Designing a minibinder against a bacterial cupin type-2 domain-containing protein

Target sequence: MSDPTSKPSTQLPPLRPAAGPGRWQDVELLAYKQDAEAPFRDVTRQVLFADPKLGCEWRYFEVGAGGHSTLERHDHVHAVMIHRGRGQCLVGDQVSDVGIGDLVFIPPHSWHQFRANAGESLGFLCLVNAARDRPELPDAEQLSQLRADPAIARFLDS

Starting binder, 85 residues: FGGDYDDEDLREVVREARELIRRDPGAESEAERLAAQARYVHAVGESEDPELSEEAVRLISEARKASGEERERALERLEEVEARL

Backbone model:
């Protein structure tokens, strides 16, 4: 029996040197394509490790100053550590200030979004399930329900 | 914030949006959600034909916002683009 899931766990060198702030040697950067109606602002993604034997992917996201990730929820989870900068995050119904070294866990089916402060980017490491369902974005009714909490409304408008 | 999407993922959202807008044009909230989802999938995904993918996203927005004959024309063009994704 061959194992088609044994995608190149032995192809990565054991060391991937840092290559400047929020960058690593030989790691590709994806800048999210955005227009005026994009549900995110100023986001880049880097896949640091994605070996099938891990069962997860290790990623780095950077949100530019005043930017934000997509507001979404899904069955797969995120385990996050803030690597650079400061900002805020929404998880479920909780808005929290976040800074370097903070850990954030995002449970299944929990609304979540990260927002960078004005004037500085927010960069975070993320472990995410390798098998991932398509994210749900809120409809107008769900968004209205979220905004009923003033702290969440201020966060979404920040 | 972590999707890895391809043309098949986009095609699925485009089909859902086209069918919804044609079947129930009064379902504005759900159509808006599907439009945002298509935009997200296109924005972070890999596409063999990025211009075609971008056109699909634009046509969903057009069809959602239009009415009558304009909507039908946008939906017909969207169906043609969908078949090519």
């Amino acid at each position: 029996m061959s194992d088609p899931t044994s995608k190149p766990s032995t192809q990565l060198p054991p060391l991937r040197p840092a290559a400047g702030p929020g960058r690593w040697q030989d790691v590709e950067l994806l800048a999210y394509k955005q227009d005026a109606e994009a549900p995110f602002r100023d986001v880049t993604r880097q896949v640091l490790f994605a070996d099938p034997k891990l069962g997860c992917e290790w990623r780095y996201f950077e949100v530019g100053a005043g930017g934000h990730s997509t507001l979404e929820r899904h069955d797969h989870v995120h385990a996050v550590m803030i690597h650079r900068g400061r900002g805020q995050c929404l998880v479920g119904d909780q808005v929290s200030d976040v800074g370097i070294g903070d850990l954030v866990f995002i449970p299944p089916h929990s609304w979540h979004q990260f927002r960078a402060n004005a004037g500085e980017s927010l960069g975070f490491l993320c472990l995410v399930n390798a098998a991932r369902d398509r994210p749900e974005l809120p409809d107008a009714e769900q968004l209205s329900q979220l905004r009923a909490d003033p702290a969440i409304a201020r966060f979404l408008d920040s | 914030f972590g999707g890895d999407y391809d043309d098949e993922d986009l095609r699925e959202v485009v089909r859902e949006a086209r069918e919804l807008i044609r079947r129930d044009p009064g379902a504005e909230s759900e159509a808006e959600r599907l439009a945002a989802q298509a935009r997200y999938v296109h924005a972070v995904g890999e596409s063999e034909d990025p211009e075609l993918s971008e056109e699909a996203v634009r046509l969903i927005s057009e069809a959602r916002k239009a009415s009558g004959e304009e909507r039908e024309r946008a939906l017909e063009r969207l169906e043609e683009v969908e078949a090519r994704l």

The target site is a pocket lined by Phe61, His78, Ile106, His112, Phe114, Phe124 and Cys126, with Arg45 and Arg59 nearby. The binder's N-terminal loop places its Phe1 in this pocket, while its second helix meets target loops spanning Tyr32 to Phe40 and Arg132 to Asp139.

None of these binders was made or assayed; all structures and binding effects are computed. Each round mutates the reference, the best design so far.

1. What does D4P/Q37E, in the binder's N-terminal loop and second helix, do?

Prediction: The pair is predicted to be very helpful and becomes the reference. Binder Gln37 lay against target Arg134 and hydrogen-bonded to the Pro135 backbone; glutamate instead forms a salt bridge with Arg134 and bonds to the Leu137 backbone. Binder Pro4 gives up aspartate's salt bridges to target Arg45, Arg59 and Arg132, but removes a negative charge beside Glu57. Either mutation could account for the gain.

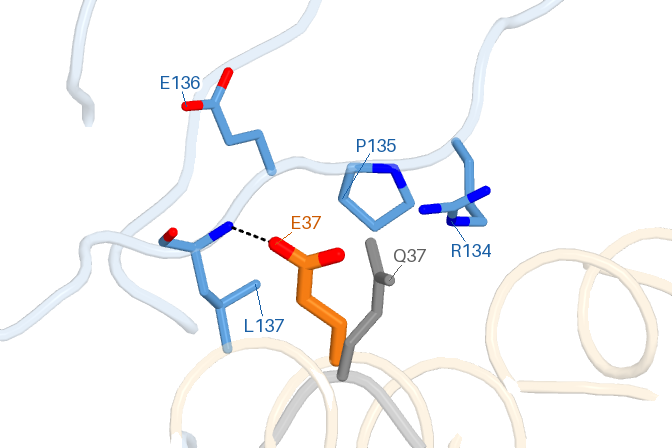
Q37E, with the old side chain gray, the new one orange, and target Arg134 to Leu137 blue. Dashes in these pictures mark polar contacts in a single prediction; the discussion ignores those that don't recur across predictions.

2. How does V44Q, at the end of the second helix, fare?

Prediction: It is predicted to be harmless, with no gain, so the reference stays. Glutamine keeps valine's packing against target Tyr32 and adds a hydrogen bond to it, while binder Phe1 and Gly2 lose their backbone bonds to that tyrosine. The changes may cancel.

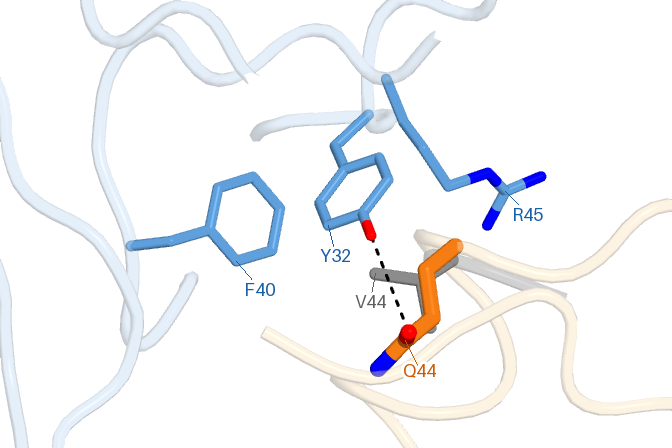
V44Q beside target Tyr32, Phe40 and Arg45.

3. What follows from E46D, in the loop after the second helix?

Prediction: Shortening this side chain is computed to be harmless, and the reference is unchanged. Neither acid makes a lasting contact with the target here, which fits the lack of effect.

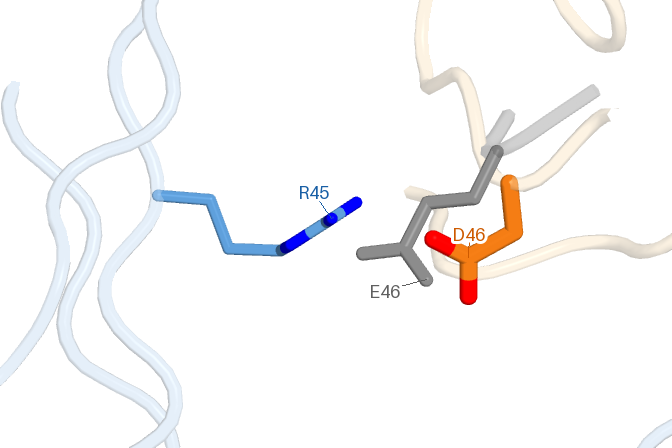
E46D with target Arg45.

4. What happens with G2Q, in the N-terminal loop?

Prediction: A very harmful effect is predicted, so binder Gly2 stays. Its backbone bond to target Tyr32 gives way to bonds with Arg45 and Glu72, and neighbouring binder Phe1 loses contact with target Tyr32, Ile106 and Cys126. Glycine's small size and flexibility probably help the ring settle into the pocket.

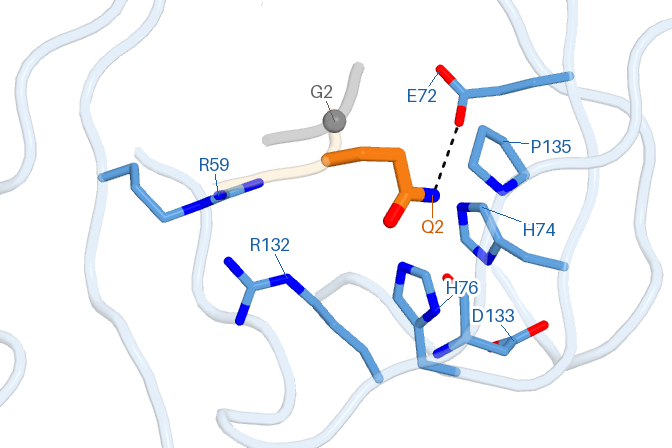
G2Q among target Arg59, Glu72, His74 and Arg132.

5. How does F1I, at the binder's tip, compare?

Prediction: Isoleucine is expected to be harmless but no better, and is not adopted. It still meets target Phe61, His78, Phe114 and Phe124, but misses Ile106, His112 and Cys126. New backbone bonds to target Arg59 and His78 may compensate for the smaller hydrophobic side chain.

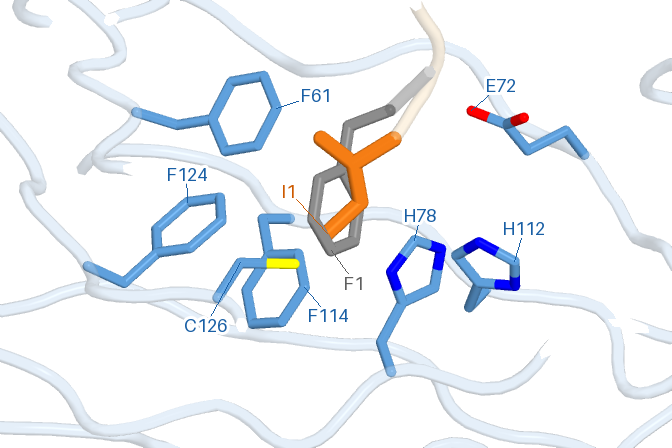
F1I with target Phe61, His78, Phe114 and Phe124.

6. What comes of E12S/A36Y, in the first and second helices?

Prediction: This pair is predicted to be very harmful and is dropped. Binder Glu12 had a salt bridge to target Arg134, and binder Ala36 grazed target Pro39 and Leu137. The mutant cannot be placed reliably on the target, so lost charge pairing and crowding by tyrosine remain guesses.

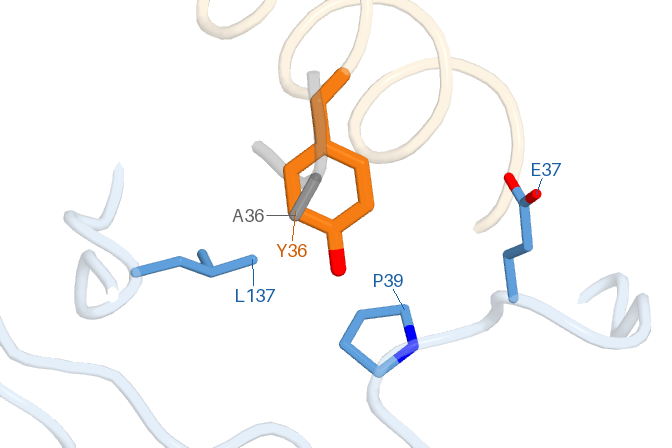
A36Y with target Glu37, Pro39 and Leu137.

7. What about G2M/Y40K, in the N-terminal loop and second helix?

Prediction: The modelled effect is very harmful, and the reference stands. Binder Tyr40 nestled among target Pro39, Phe40, Thr70, Glu72 and Pro135. Lysine bonds to Thr70 and pairs with Glu72, but lacks the ring's broad packing. Binder Met2 loses glycine's bond to target Tyr32 and, given round 4, may share the blame.

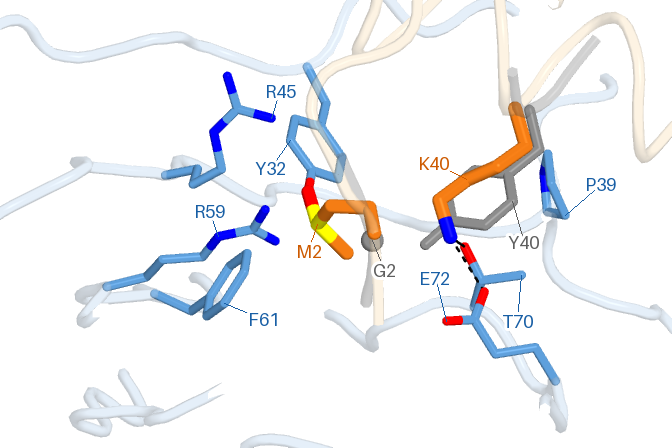
G2M/Y40K with target Tyr32, Pro39, Thr70 and Glu72.

8. What does A43G, late in the second helix, do?

Prediction: It is predicted to be helpful and enters the reference. Alanine's packing against target Lys33 and Phe40 disappears, but backbone bonding to Lys33 increases, and binder Glu46 gains a salt bridge to target Arg45. Although glycine usually destabilizes helices, losing the methyl group may let this backbone fit more closely.

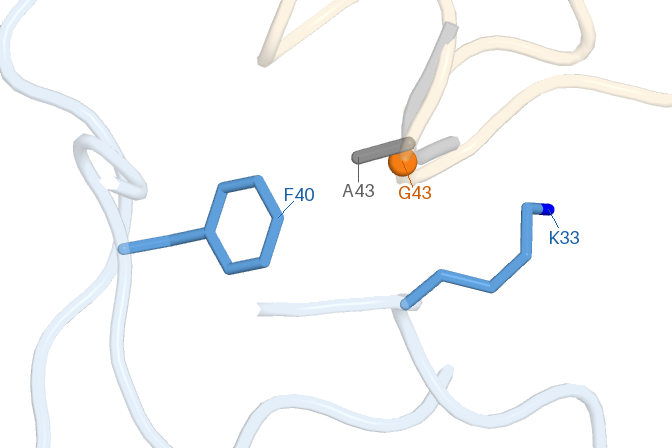
A43G beside target Lys33 and Phe40.

9. How does E37Y/H42D, within the second helix, fare?

Prediction: Together the mutations are predicted to be harmful, and neither is kept. Binder Tyr37 rests against target Arg134 and Pro135, without glutamate's salt bridge or its bond to Leu137. Binder Asp42 trades histidine's packing and backbone bond with target Lys33 for a salt bridge. The new charge pair apparently fails to repay the losses.

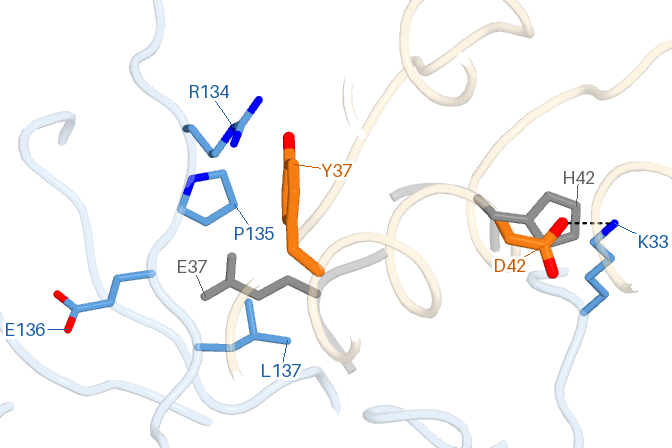
E37Y/H42D with target Lys33, Arg134, Pro135 and Leu137.

10. What does the loop mutation E46D do with binder Gly43 in place?

Prediction: This time it is predicted to be helpful, and joins the reference. Aspartate loses glutamate's salt bridge to target Arg45 and finds no stable partner, so its own contacts do not explain the gain. The benefit may be indirect: binder Phe1 regains target Ile106, and binder Gly2 bonds to target Tyr32 again.

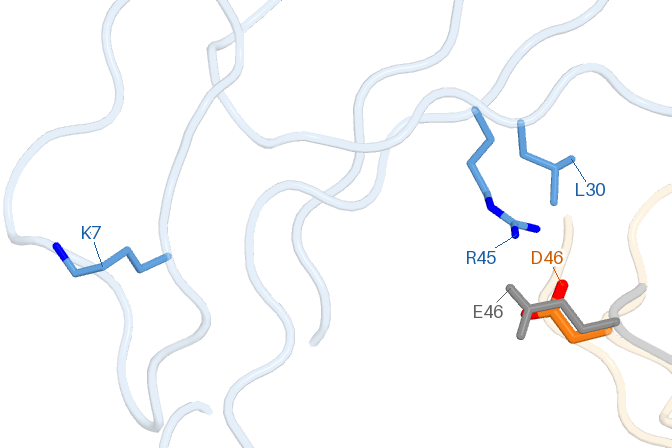
E46D with target Lys7, Leu30 and Arg45.

11. What is the effect of R33E/V44I, both in the second helix?

Prediction: The pair is computed to be harmful and is set aside. Binder Arg33 lay along target Leu137, Pro138 and Asp139. Glutamate bonds to the Leu137 backbone, which binder Glu37 ceases to do, and brings a possibly unwelcome negative charge toward target Asp139. Binder Ile44 still touches target Tyr32 but loses the backbone bond to Arg45.

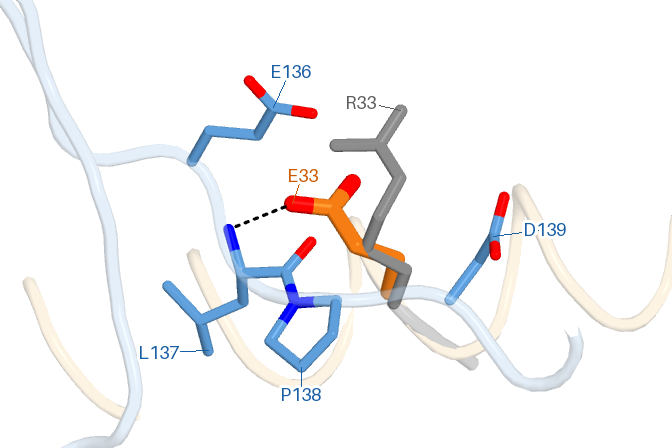
R33E beside target Glu136 to Asp139.

12. What happens when P4D/E37Q restores the starting residues at these positions?

Prediction: Reverting is predicted to be harmful, so binder Pro4 and Glu37 remain. Glutamine forfeits the salt bridge to target Arg134, while aspartate pairs with target Arg45 but again approaches Glu57. Binder Gly3 also shifts its backbone bonding from target Arg59 and Arg132 to Arg45. This agrees with round 1 without separating the mutations.

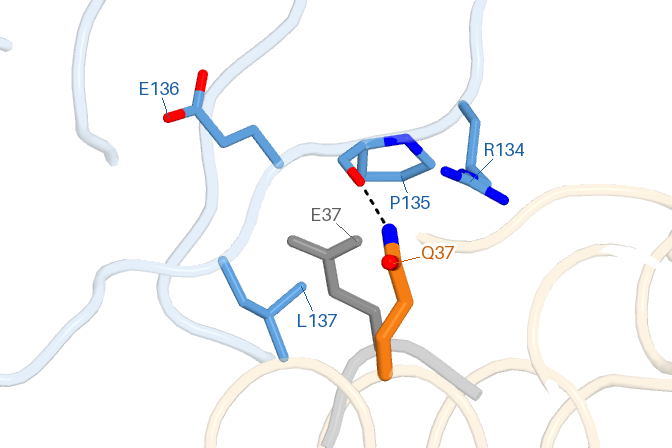
E37Q beside target Arg134 to Leu137.

13. How does E16Q/R33D, in the first and second helices, compare?

Prediction: It is expected to be very harmful and is discarded. Neither new residue holds onto the target. Binder Glu16's salt bridge to target Arg134 goes, as does binder Arg33's packing along target Leu137 to Asp139. Binder Glu12 also releases Arg134, and binder Asp9 taking over seems insufficient.

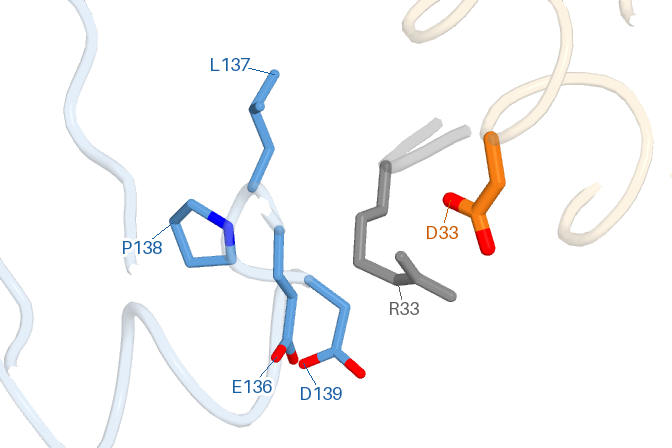
R33D with target Glu136 to Asp139.

14. What comes of F1H/V13H, at the tip and in the first helix?

Prediction: A harmful effect is predicted, leaving the reference in place. Binder His1 hydrogen-bonds to target His78 and His112 but loses Ile106, Phe114, Phe124 and Cys126. Binder His13 keeps valine's contact with target Arg134 and adds a hydrogen bond. Lost hydrophobic packing is a plausible cause, though neither mutation is isolated.

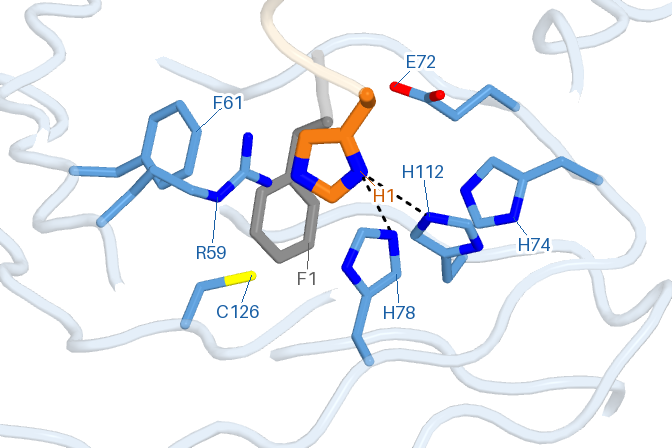
F1H among target Phe61, Glu72, His78 and His112.

15. What does F1R do at the tip?

Prediction: Arginine is predicted to be harmful, so binder Phe1 is retained. The pocket contacts vanish with no stable replacement, and binder Gly2 and Gly3 lose their bonds to target Tyr32 and Arg59, respectively. A long, charged side chain probably suits this largely hydrophobic pocket poorly.

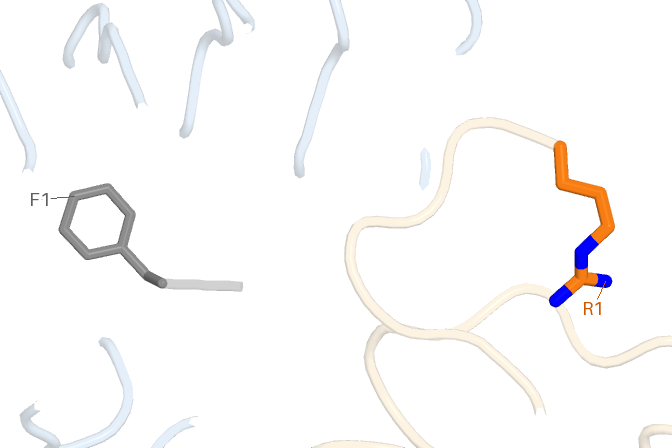
F1R, with the old binder laid onto the new pose and no target residue near enough to draw.

The best design is that of round 10, carrying D4P/Q37E/A43G/E46D, and is predicted to be far better than the start.

Final binder: FGGPYDDEDLREVVREARELIRRDPGAESEAERLAAEARYVHGVGDSEDPELSEEAVRLISEARKASGEERERALERLEEVEARL

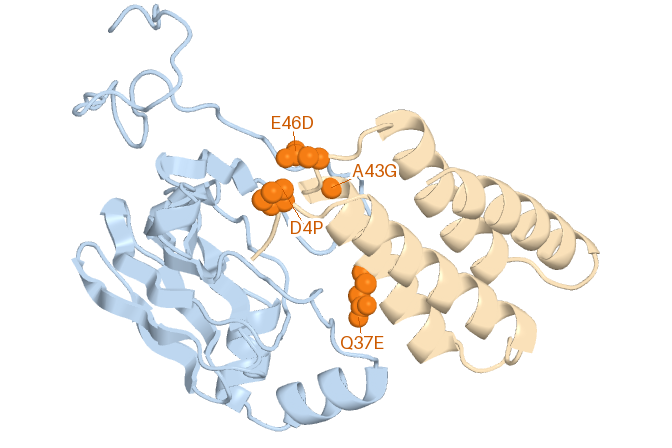
The final complex, with the target pale blue, the binder pale orange and the mutated side chains as orange spheres.

For this target, the predictions favor phenylalanine or isoleucine at binder position 1, followed by Gly2 and Gly3, whose backbones bond to target Tyr32 and nearby arginines. They favor Pro4 together with Glu37 in the binder, the latter joining Glu12 and Glu16 around target Arg134. Binder Arg33 and aromatic Tyr40 supply packing, though each was only mutated in a pair, while binder Arg39 and Lys65, never varied, offer positive charge to target Glu37. Glycine is preferred at binder position 43, and aspartate at 46 once that glycine is present.

The predictions argue against arginine, and possibly histidine, at binder position 1, and against long side chains at 2. Less certainly, because the mutations came in pairs, they disfavor acids at 33, bulk at 36, lysine at 40 and removing the acids around target Arg134.